Engineer: The target is 3-hydroxydecanoyl-[acyl-carrier-protein] dehydratase from Pseudomonadota: MLMFDRITHISEGGGASGKGEIIAELDIKPDLWFFNCHFETDPVMPGCLGLDAMWQLIGFHLGWLGGPGRGRALGSGEVKFSGQVTPDAKLLTYRIDLRRVIQRKLYMGIGDGRMDVDGKEIYHAKSLRVGLFTSTENF

The starting nanobody, numbered sequentially rather than by an antibody scheme, is: QLQLVESGGGLVQAGGSLRLSCTASGSADYMGWFRQGPGKEREFVAVIRWSRGSTYYVDSVKGRFTISRDNAKNTLYLQMNSLKSEDTAVYYCAAFSFRIGEFDIYWGKGTRVTVSS

Co-folded model of the target and the binder:
């Protein structure tokens, strides 16, 4: 399930570490699927979907750099939540700062992410790790 | 496995126009165009969100190139106007598919565009 609607910025040398940056947005609507199943009387976006969105964005960045193949979320370090996303929110903004990118037979990205709801930070994750396995057709 | 086939490359004079196509064998979440010029690394050109049509372009092509798609034909397009010699490159179609904890990135074989002065 794709967890972002659009890319608004991507760079190879941007971000806090100068190792890459990607910024994306998700429009919040009351009829988003996760509001119906989490929870009917108190709808909120599950925090694990925000984490998956950040892994997706690192994966997107690795592909944007030319990486082919199949990717996996490999983990994260510290994750902190300081707010909720409810159906009356309008916009999520995801910001990823890459700290390390490996571009060999294995592509790997390690970065930090934050998620803002309507301009206010409510979620950050440190040391998000994503691996992208390059397969060769001529093994 | 998603297959991507580009077409529409060729020789064109500066100031001219060319339209690239990329036919996909299935669906993706994002599709886009990348290019690799002589002696250069591959660079991003444009992406489009397949379901909603939102787009993002590299600055050097804004106002000249338009990415679009035809969902019924599973076909991605790049309309290239006001072509310059620096647009000479092999143009690659790419597709991105995302699942929880997993994703796939597919590349086409490319189509060559040569812009003569």
């Amino acid at each position: 399930m794709l967890m972002f609607d659009r890319i608004t910025h991507i760079s190879e040398g941007g971000g806090a570490s100068g190792k890459g940056e990607i910024i994306a947005e998700l429009d919040i609507k009351p009829d988003l699927w996760f509001f119906n199943c989490h929870f009917e009387t108190d709808p909120v976006m599950p925090g694990c979907l925000g984490l998956d969105a950040m892994w997706q964005l690192i994966g997107f960045h690795l592909g944007w750099l030319g990486g082919p193949g199949r990717g996996r979320a490999l983990g994260s370090g510290e994750v902190k939540f300081s707010g909720q996303v409810t159906p009356d929110a309008k916009l999520l903004t995801y910001r990823i700062d890459l700290r390390r990118v490996i571009q060999r037979k294995l592509y790997m990205g390690i970065g930090d992410g934050r998620m803002d709801v309507d301009g206010k930070e409510i979620y950050h994750a440190k040391s998000l790790r994503v691996g992208l396995f390059t397969s060769t057709e001529n093994f | 496995q998603l297959q991507l086939v580009e077409s529409g490359g060729g020789l064109v004079q500066a100031g001219g126009s060319l339209r690239l196509s990329c036919t996909a064998s299935g669906s993706a979440d994002y599709m886009g165009w990348f290019r690799q010029g002589p002696g250069k690394e591959r660079e991003f050109v444009a992406v489009i969100r397949w379901s909603r049509g939102s787009t993002y372009y590299v600055d050097s092509v804004k106002g000249r190139f338009t990415i679009s798609r035809d969902n019924a034909k599973n076909t991605l397009y790049l309309q290239m106007n006001s072509l310059k010699s620096e647009d000479t490159a092999v143009y690659y179609c790419a597709a991105f598919s995302f699942r929880i904890g997993e994703f796939d990135i597919y590349w086409g074989k490319g189509t060559r565009v040569t812009v003569s002065s």

Analyst: All structures and outcomes here are computed predictions, and none has been measured in an experiment.

Engineer: Which direction does binding move with F96->W in the binder's CDR3 loop?

Analyst: Sharply upward, by prediction. Phenylalanine rests against target helix residues F60 and G63. Tryptophan keeps both, reaches W64 and hydrogen-bonds to the F60 backbone. Its larger ring probably covers more of the helix while supplying a well-placed NH donor. This mutant becomes the template, the design that mutations are made on and compared with.

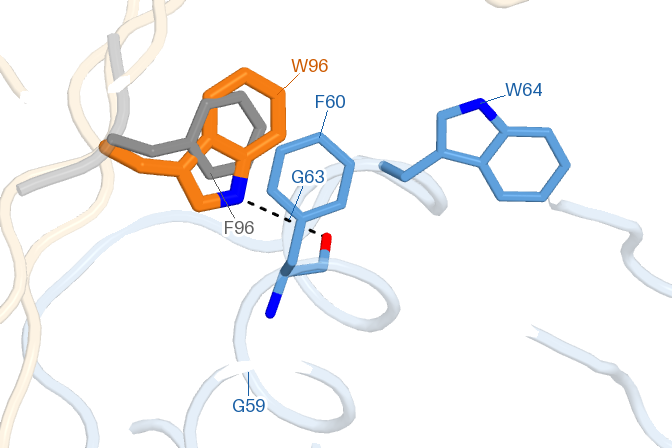
F96->W is shown with the old side chain in gray, the new one in orange and target G59, F60, G63 and W64 in blue. Dashes in these pictures mark polar contacts in a single prediction; the discussion ignores those that don't recur across predictions.

Engineer: Is the I105->N mutant, late in CDR3, likely to gain or lose affinity?

Analyst: It is predicted to lose affinity. Isoleucine lies against target G63, G67, P68 and L132, and asparagine retains only G63 of these, though the backbone hydrogen bond with G69 survives. A polar amide seems poorly suited to this largely nonpolar patch. The template keeps I105.

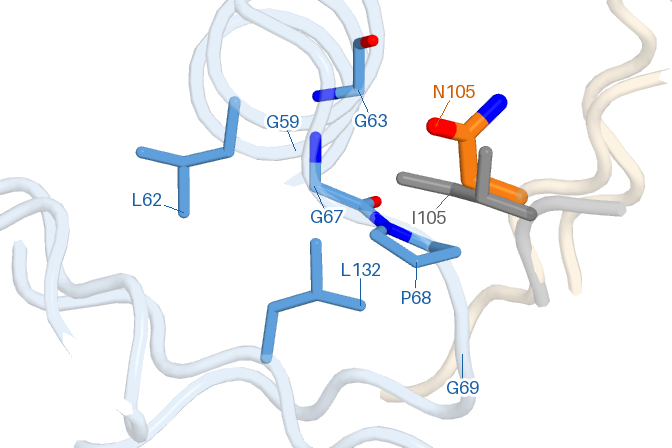
I105->N is shown with target G63, G67, P68, G69 and L132.

Engineer: Is the D29->W mutant, in CDR1, a stronger binder?

Analyst: No, it is predicted to be far weaker. Aspartate touches target L2, whereas tryptophan meets M1 instead, and binder W107 loses its hydrogen bond to the target G67 backbone. The bulky ring may shift how the binder sits, but the contacts do not clearly explain so large a drop. D29 stays.

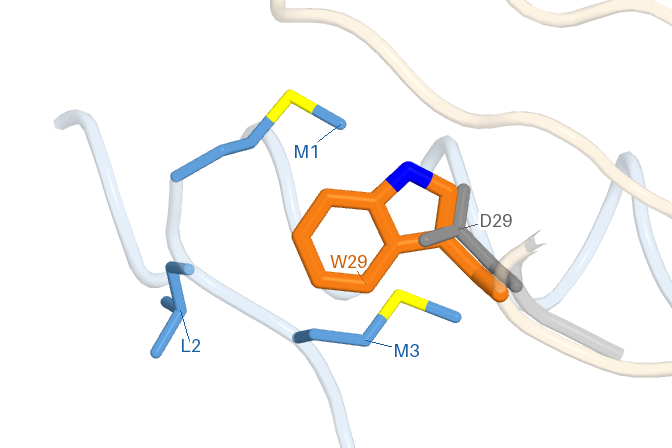
D29->W is shown beside target M1, L2 and M3.

Engineer: In your view, is Y30->R, next door, a gain or a loss for binding?

Analyst: Seemingly a loss, as modelled. Tyrosine nestles among target L2, F4, I7 and F60 and hydrogen-bonds to the D5 backbone. Arginine adds a bond to the F4 backbone but gives up I7, while binder W96 loses touch with target W64. A flexible, charged chain probably fills this hydrophobic site less well than a ring. Y30 stays.

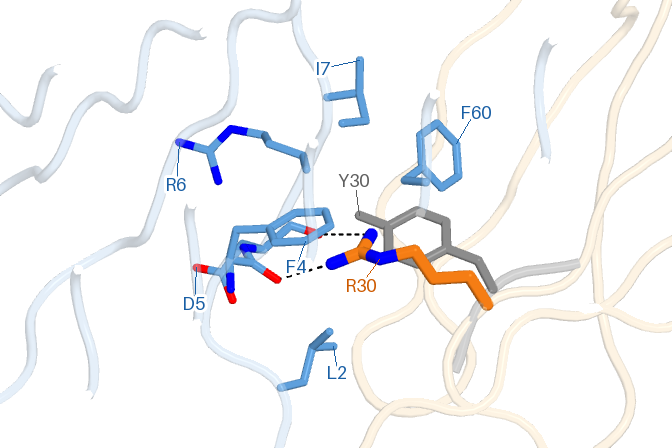
Y30->R is shown with target L2, F4, D5, I7 and F60.

Engineer: State how F98->I, in CDR3, alters the interaction with the target.

Analyst: The predicted interaction is diminished. Phenylalanine contacts target L2, F4, Q56 and F60, and its backbone bonds to that of M1. Isoleucine keeps only L2 and Q56, and binder G101 loses its backbone bond with target A73. Being hydrophobic is apparently insufficient without the ring's reach. The template keeps F98.

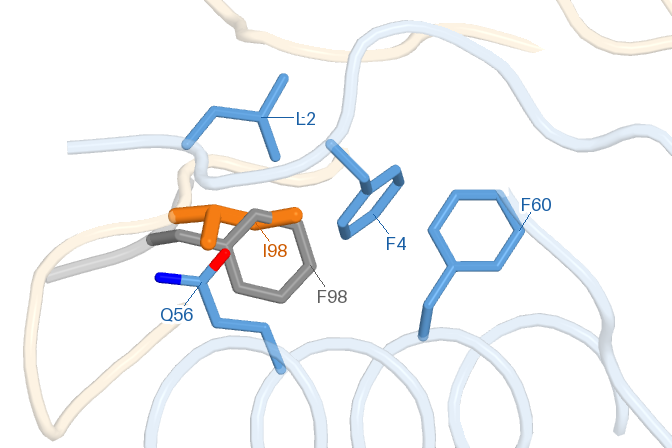
F98->I is shown among target L2, F4, Q56 and F60.

Engineer: Which way does binding move with I105->M?

Analyst: Nowhere; the prediction stays about flat. Methionine holds target G63 and P68 and the backbone bond with G69, but lets go of G67 and L132. That suggests a nonpolar side chain can serve here without reproducing every contact. The template is unchanged.

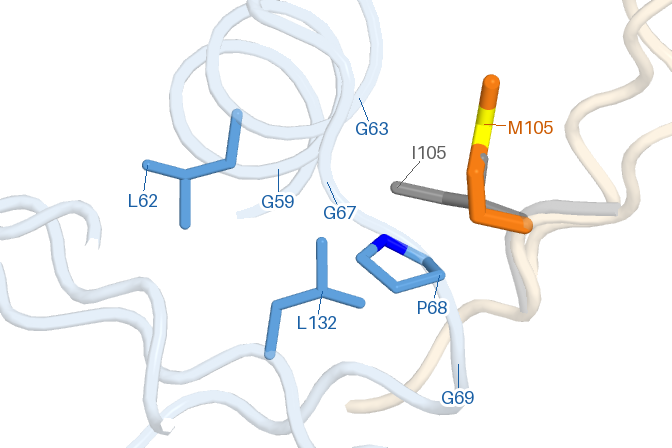
I105->M is shown with target G63, G67, P68, G69 and L132.

Engineer: Assess whether the Y30->A mutant is likely to gain or lose affinity.

Analyst: It is expected to lose affinity. Alanine only grazes target F60, giving up tyrosine's contacts with L2, F4 and I7 and its bond to the D5 backbone. Together with the arginine result, this suggests the site prefers a large, uncharged ring. Y30 remains.

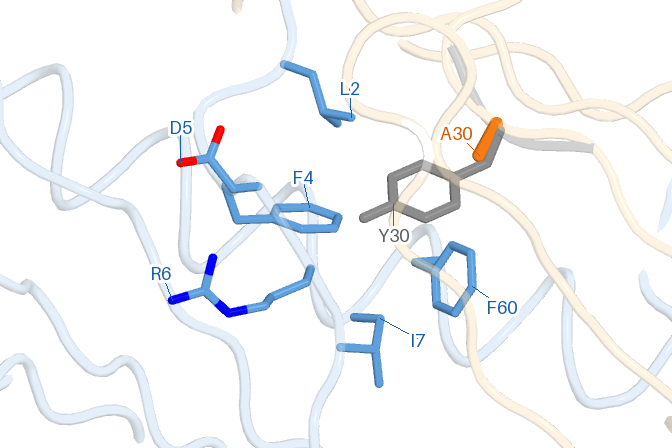
Y30->A is shown with target L2, F4, D5, I7 and F60.

Engineer: Is the I105->V mutant a stronger binder?

Analyst: Yes, stronger in the prediction. Like isoleucine, valine meets target G63, G67, P68 and L132 and pairs its backbone with G69, so the contacts do not explain the gain. Being one carbon smaller, with the same branching near the backbone, it may simply fit more easily. V105 joins W96 in the template.

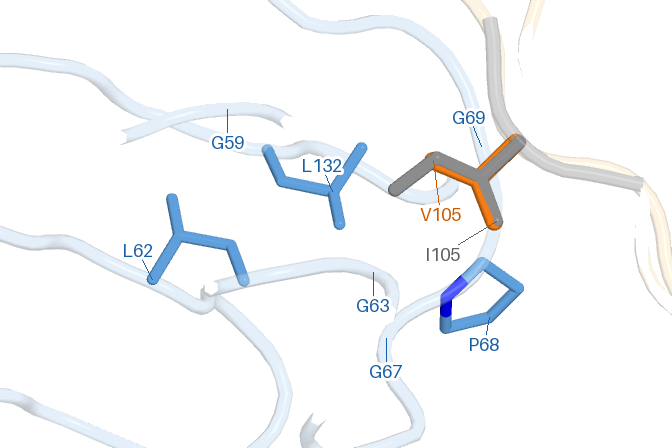
I105->V is shown with target G63, G67, P68, G69 and L132.

Engineer: Is the reversal W96->F a gain or a loss on this template?

Analyst: A predicted loss. Phenylalanine still touches target F60 and G63 but forfeits the W64 contact and the bond to the F60 backbone. Binder Y30 picks up bonds to the backbone of target D5 and R6, apparently without making up the difference. The template keeps W96.

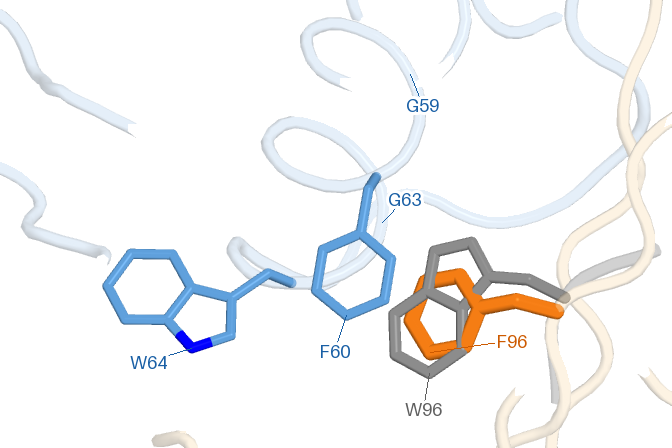
W96->F is shown against target G59, F60, G63 and W64.

Engineer: How does Y56->E, at the far end of CDR2, alter the interaction?

Analyst: The modelled interaction is greatly diminished. Tyrosine lies along a target strand at T8, H9 and I10, while glutamate finds no lasting contact. The flat ring probably covers that strand in a way that a charged, water-seeking side chain cannot. Y56 stays.

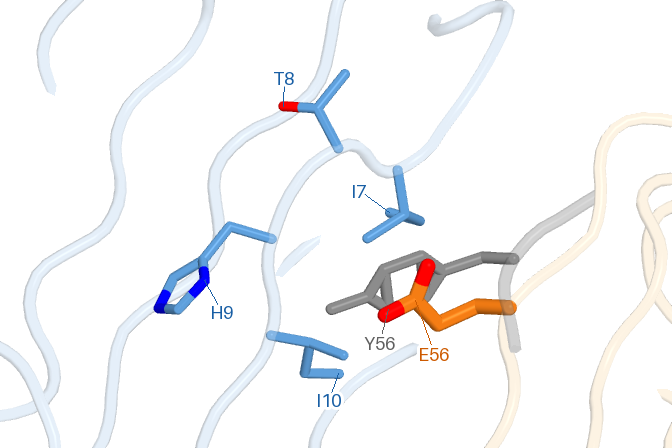
Y56->E is shown beside target I7, T8, H9 and I10.

Engineer: Which direction does binding move with W96->P?

Analyst: Steeply downward, by prediction. The mutant cannot be placed reliably on the target, so its contacts are unknown. Proline removes the ring that covers target F60, G63 and W64, and its constrained backbone may also distort the base of CDR3. The mutation is dropped.

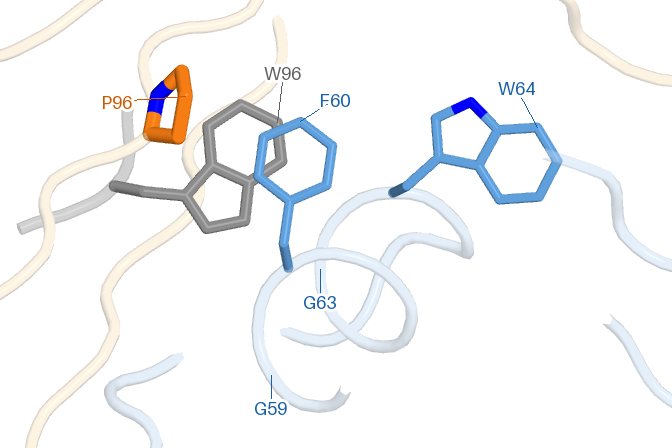
W96->P is shown with target G59, F60, G63 and W64.

Engineer: Is the W96->V mutant likely to gain or lose affinity?

Analyst: It is expected to lose a great deal. Of tryptophan's partners, valine touches only target F60, with no hydrogen bond. Binder V105 also loses target L132, and binder W107 loses target G66 and G67. Valine seems too small to cover the helix, and the neighboring contacts may loosen as a result. W96 stays.

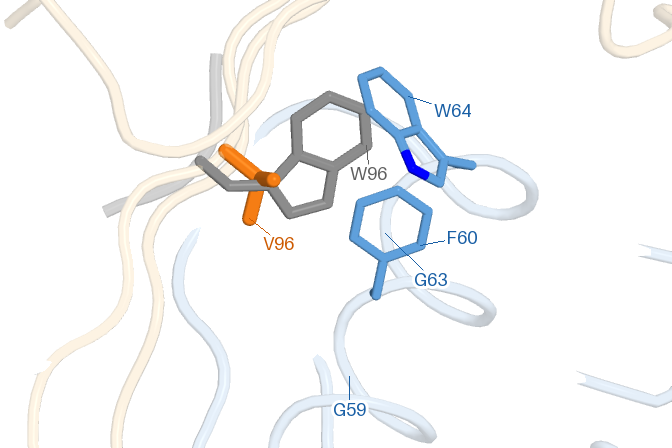
W96->V is shown against target G59, F60, G63 and W64.

Engineer: Is the W96->Y mutant a stronger binder?

Analyst: No, its computed binding is far weaker. Tyrosine keeps target F60 and G63 and hydrogen-bonds to the backbones of F60 and W64, but no longer rests against W64. Ring shape may matter more than added hydrogen bonding, although the contacts leave unclear why the drop exceeds phenylalanine's. The template retains tryptophan.

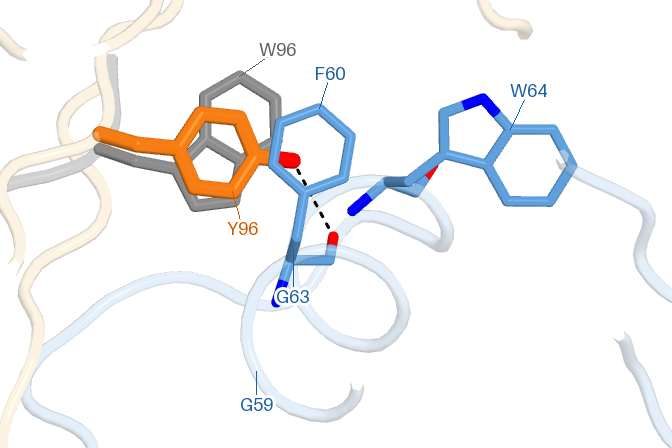
W96->Y is shown beside target G59, F60, G63 and W64.

Engineer: Would you call V105->S a gain or a loss for binding?

Analyst: Seemingly a large loss, as modelled. Serine keeps the backbone pairing with target G69 and bonds to the G67 backbone, but valine's close fit against G63, G67, P68 and L132 disappears. Binder W107 also loses its own bond to target G67. As with asparagine, a polar group appears to be a poor substitute for nonpolar contact. V105 stays.

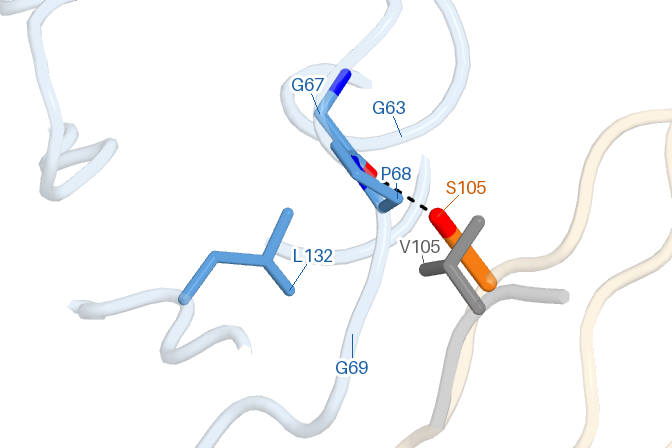
V105->S is shown with target G63, G67, P68, G69 and L132.

Engineer: State how I100->P, in the middle of CDR3, alters the interaction.

Analyst: It leaves the predicted interaction essentially unaltered. Isoleucine only brushes target D52, and proline makes similarly faint contact with M1 and D52. This side chain probably contributes little, and the loop seems to tolerate proline here. The template keeps I100.

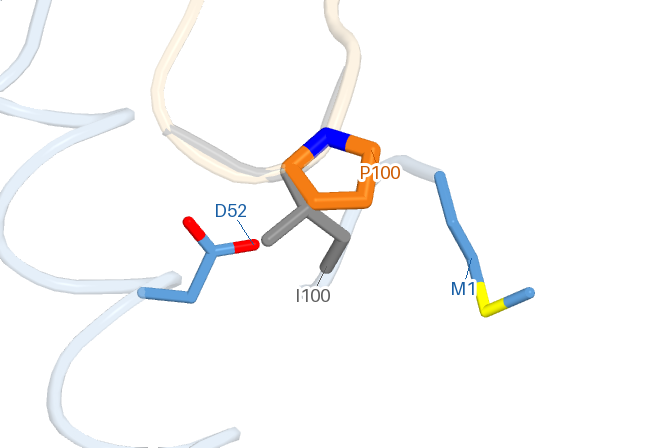
I100->P is shown near target M1 and D52.

Engineer: Which way does binding move with D104->E, also in CDR3?

Analyst: It stays about level in the prediction. Both acids lie against target R70 and form a salt bridge with it. The flexible arginine can presumably accommodate the extra carbon as long as the negative charge remains. D104 stays.

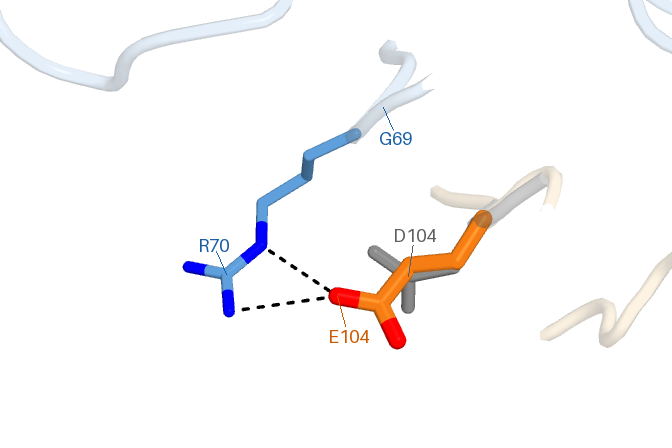
D104->E is shown beside target G69 and R70.

Engineer: Assess whether the R49->N mutant, in CDR2, is likely to gain or lose affinity.

Analyst: It is predicted to gain affinity. Arginine touches target L2 and D5 and forms a salt bridge with D5, and asparagine trades these for a hydrogen bond to the D5 backbone. Binder Y30 gains a bond to the target I7 backbone, and binder I100 settles against target D52. The shorter side chain may let its neighbors sit better, outweighing the lost salt bridge. N49 enters the template.

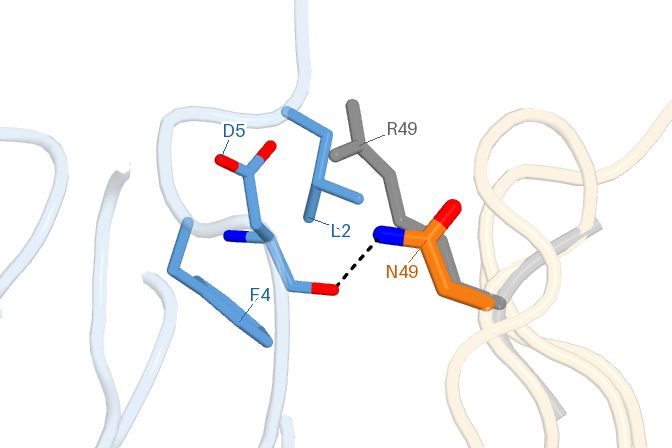
R49->N is shown with target L2, F4 and D5.

Engineer: Which design ranks highest overall?

Analyst: The mutant combining R49->N, F96->W and I105->V, which has a confidently modelled interface and is predicted to bind far better than the start: QLQLVESGGGLVQAGGSLRLSCTASGSADYMGWFRQGPGKEREFVAVINWSRGSTYYVDSVKGRFTISRDNAKNTLYLQMNSLKSEDTAVYYCAAWSFRIGEFDVYWGKGTRVTVSS

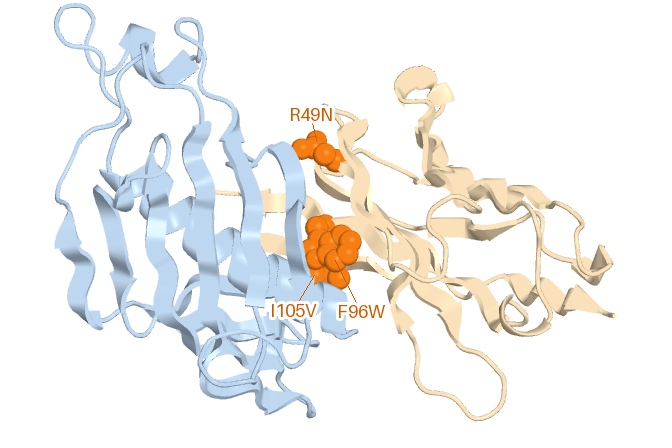
The whole complex is shown with the target in pale blue, the binder in pale orange and binder N49, W96 and V105 as orange spheres.

Engineer: What does this target want from a binder?

Analyst: The predictions favor an aromatic core. Binder W96 covers the target helix at F60, G63 and W64, binder Y30 and F98 share the patch around target L2 and F60, and binder Y56 lies along the strand from I7 to I10. Binder position 105 does best with a nonpolar side chain, valine above the others tried, and position 49 prefers asparagine to arginine.

Either acid serves at binder position 104, opposite target R70, and position 100 tolerates proline. The modelled interface also has binder F103 against target V130 and L132, binder E102 paired with target R72, and binder F34 and F44 against target W64, though no mutation tests their importance.

The predictions argue against replacing the core rings, even with another aromatic at 96, and against polar side chains at 105 or bulky tryptophan at 29. At 30, 96 and 105, they favor keeping close nonpolar contact over trading it for an extra hydrogen bond.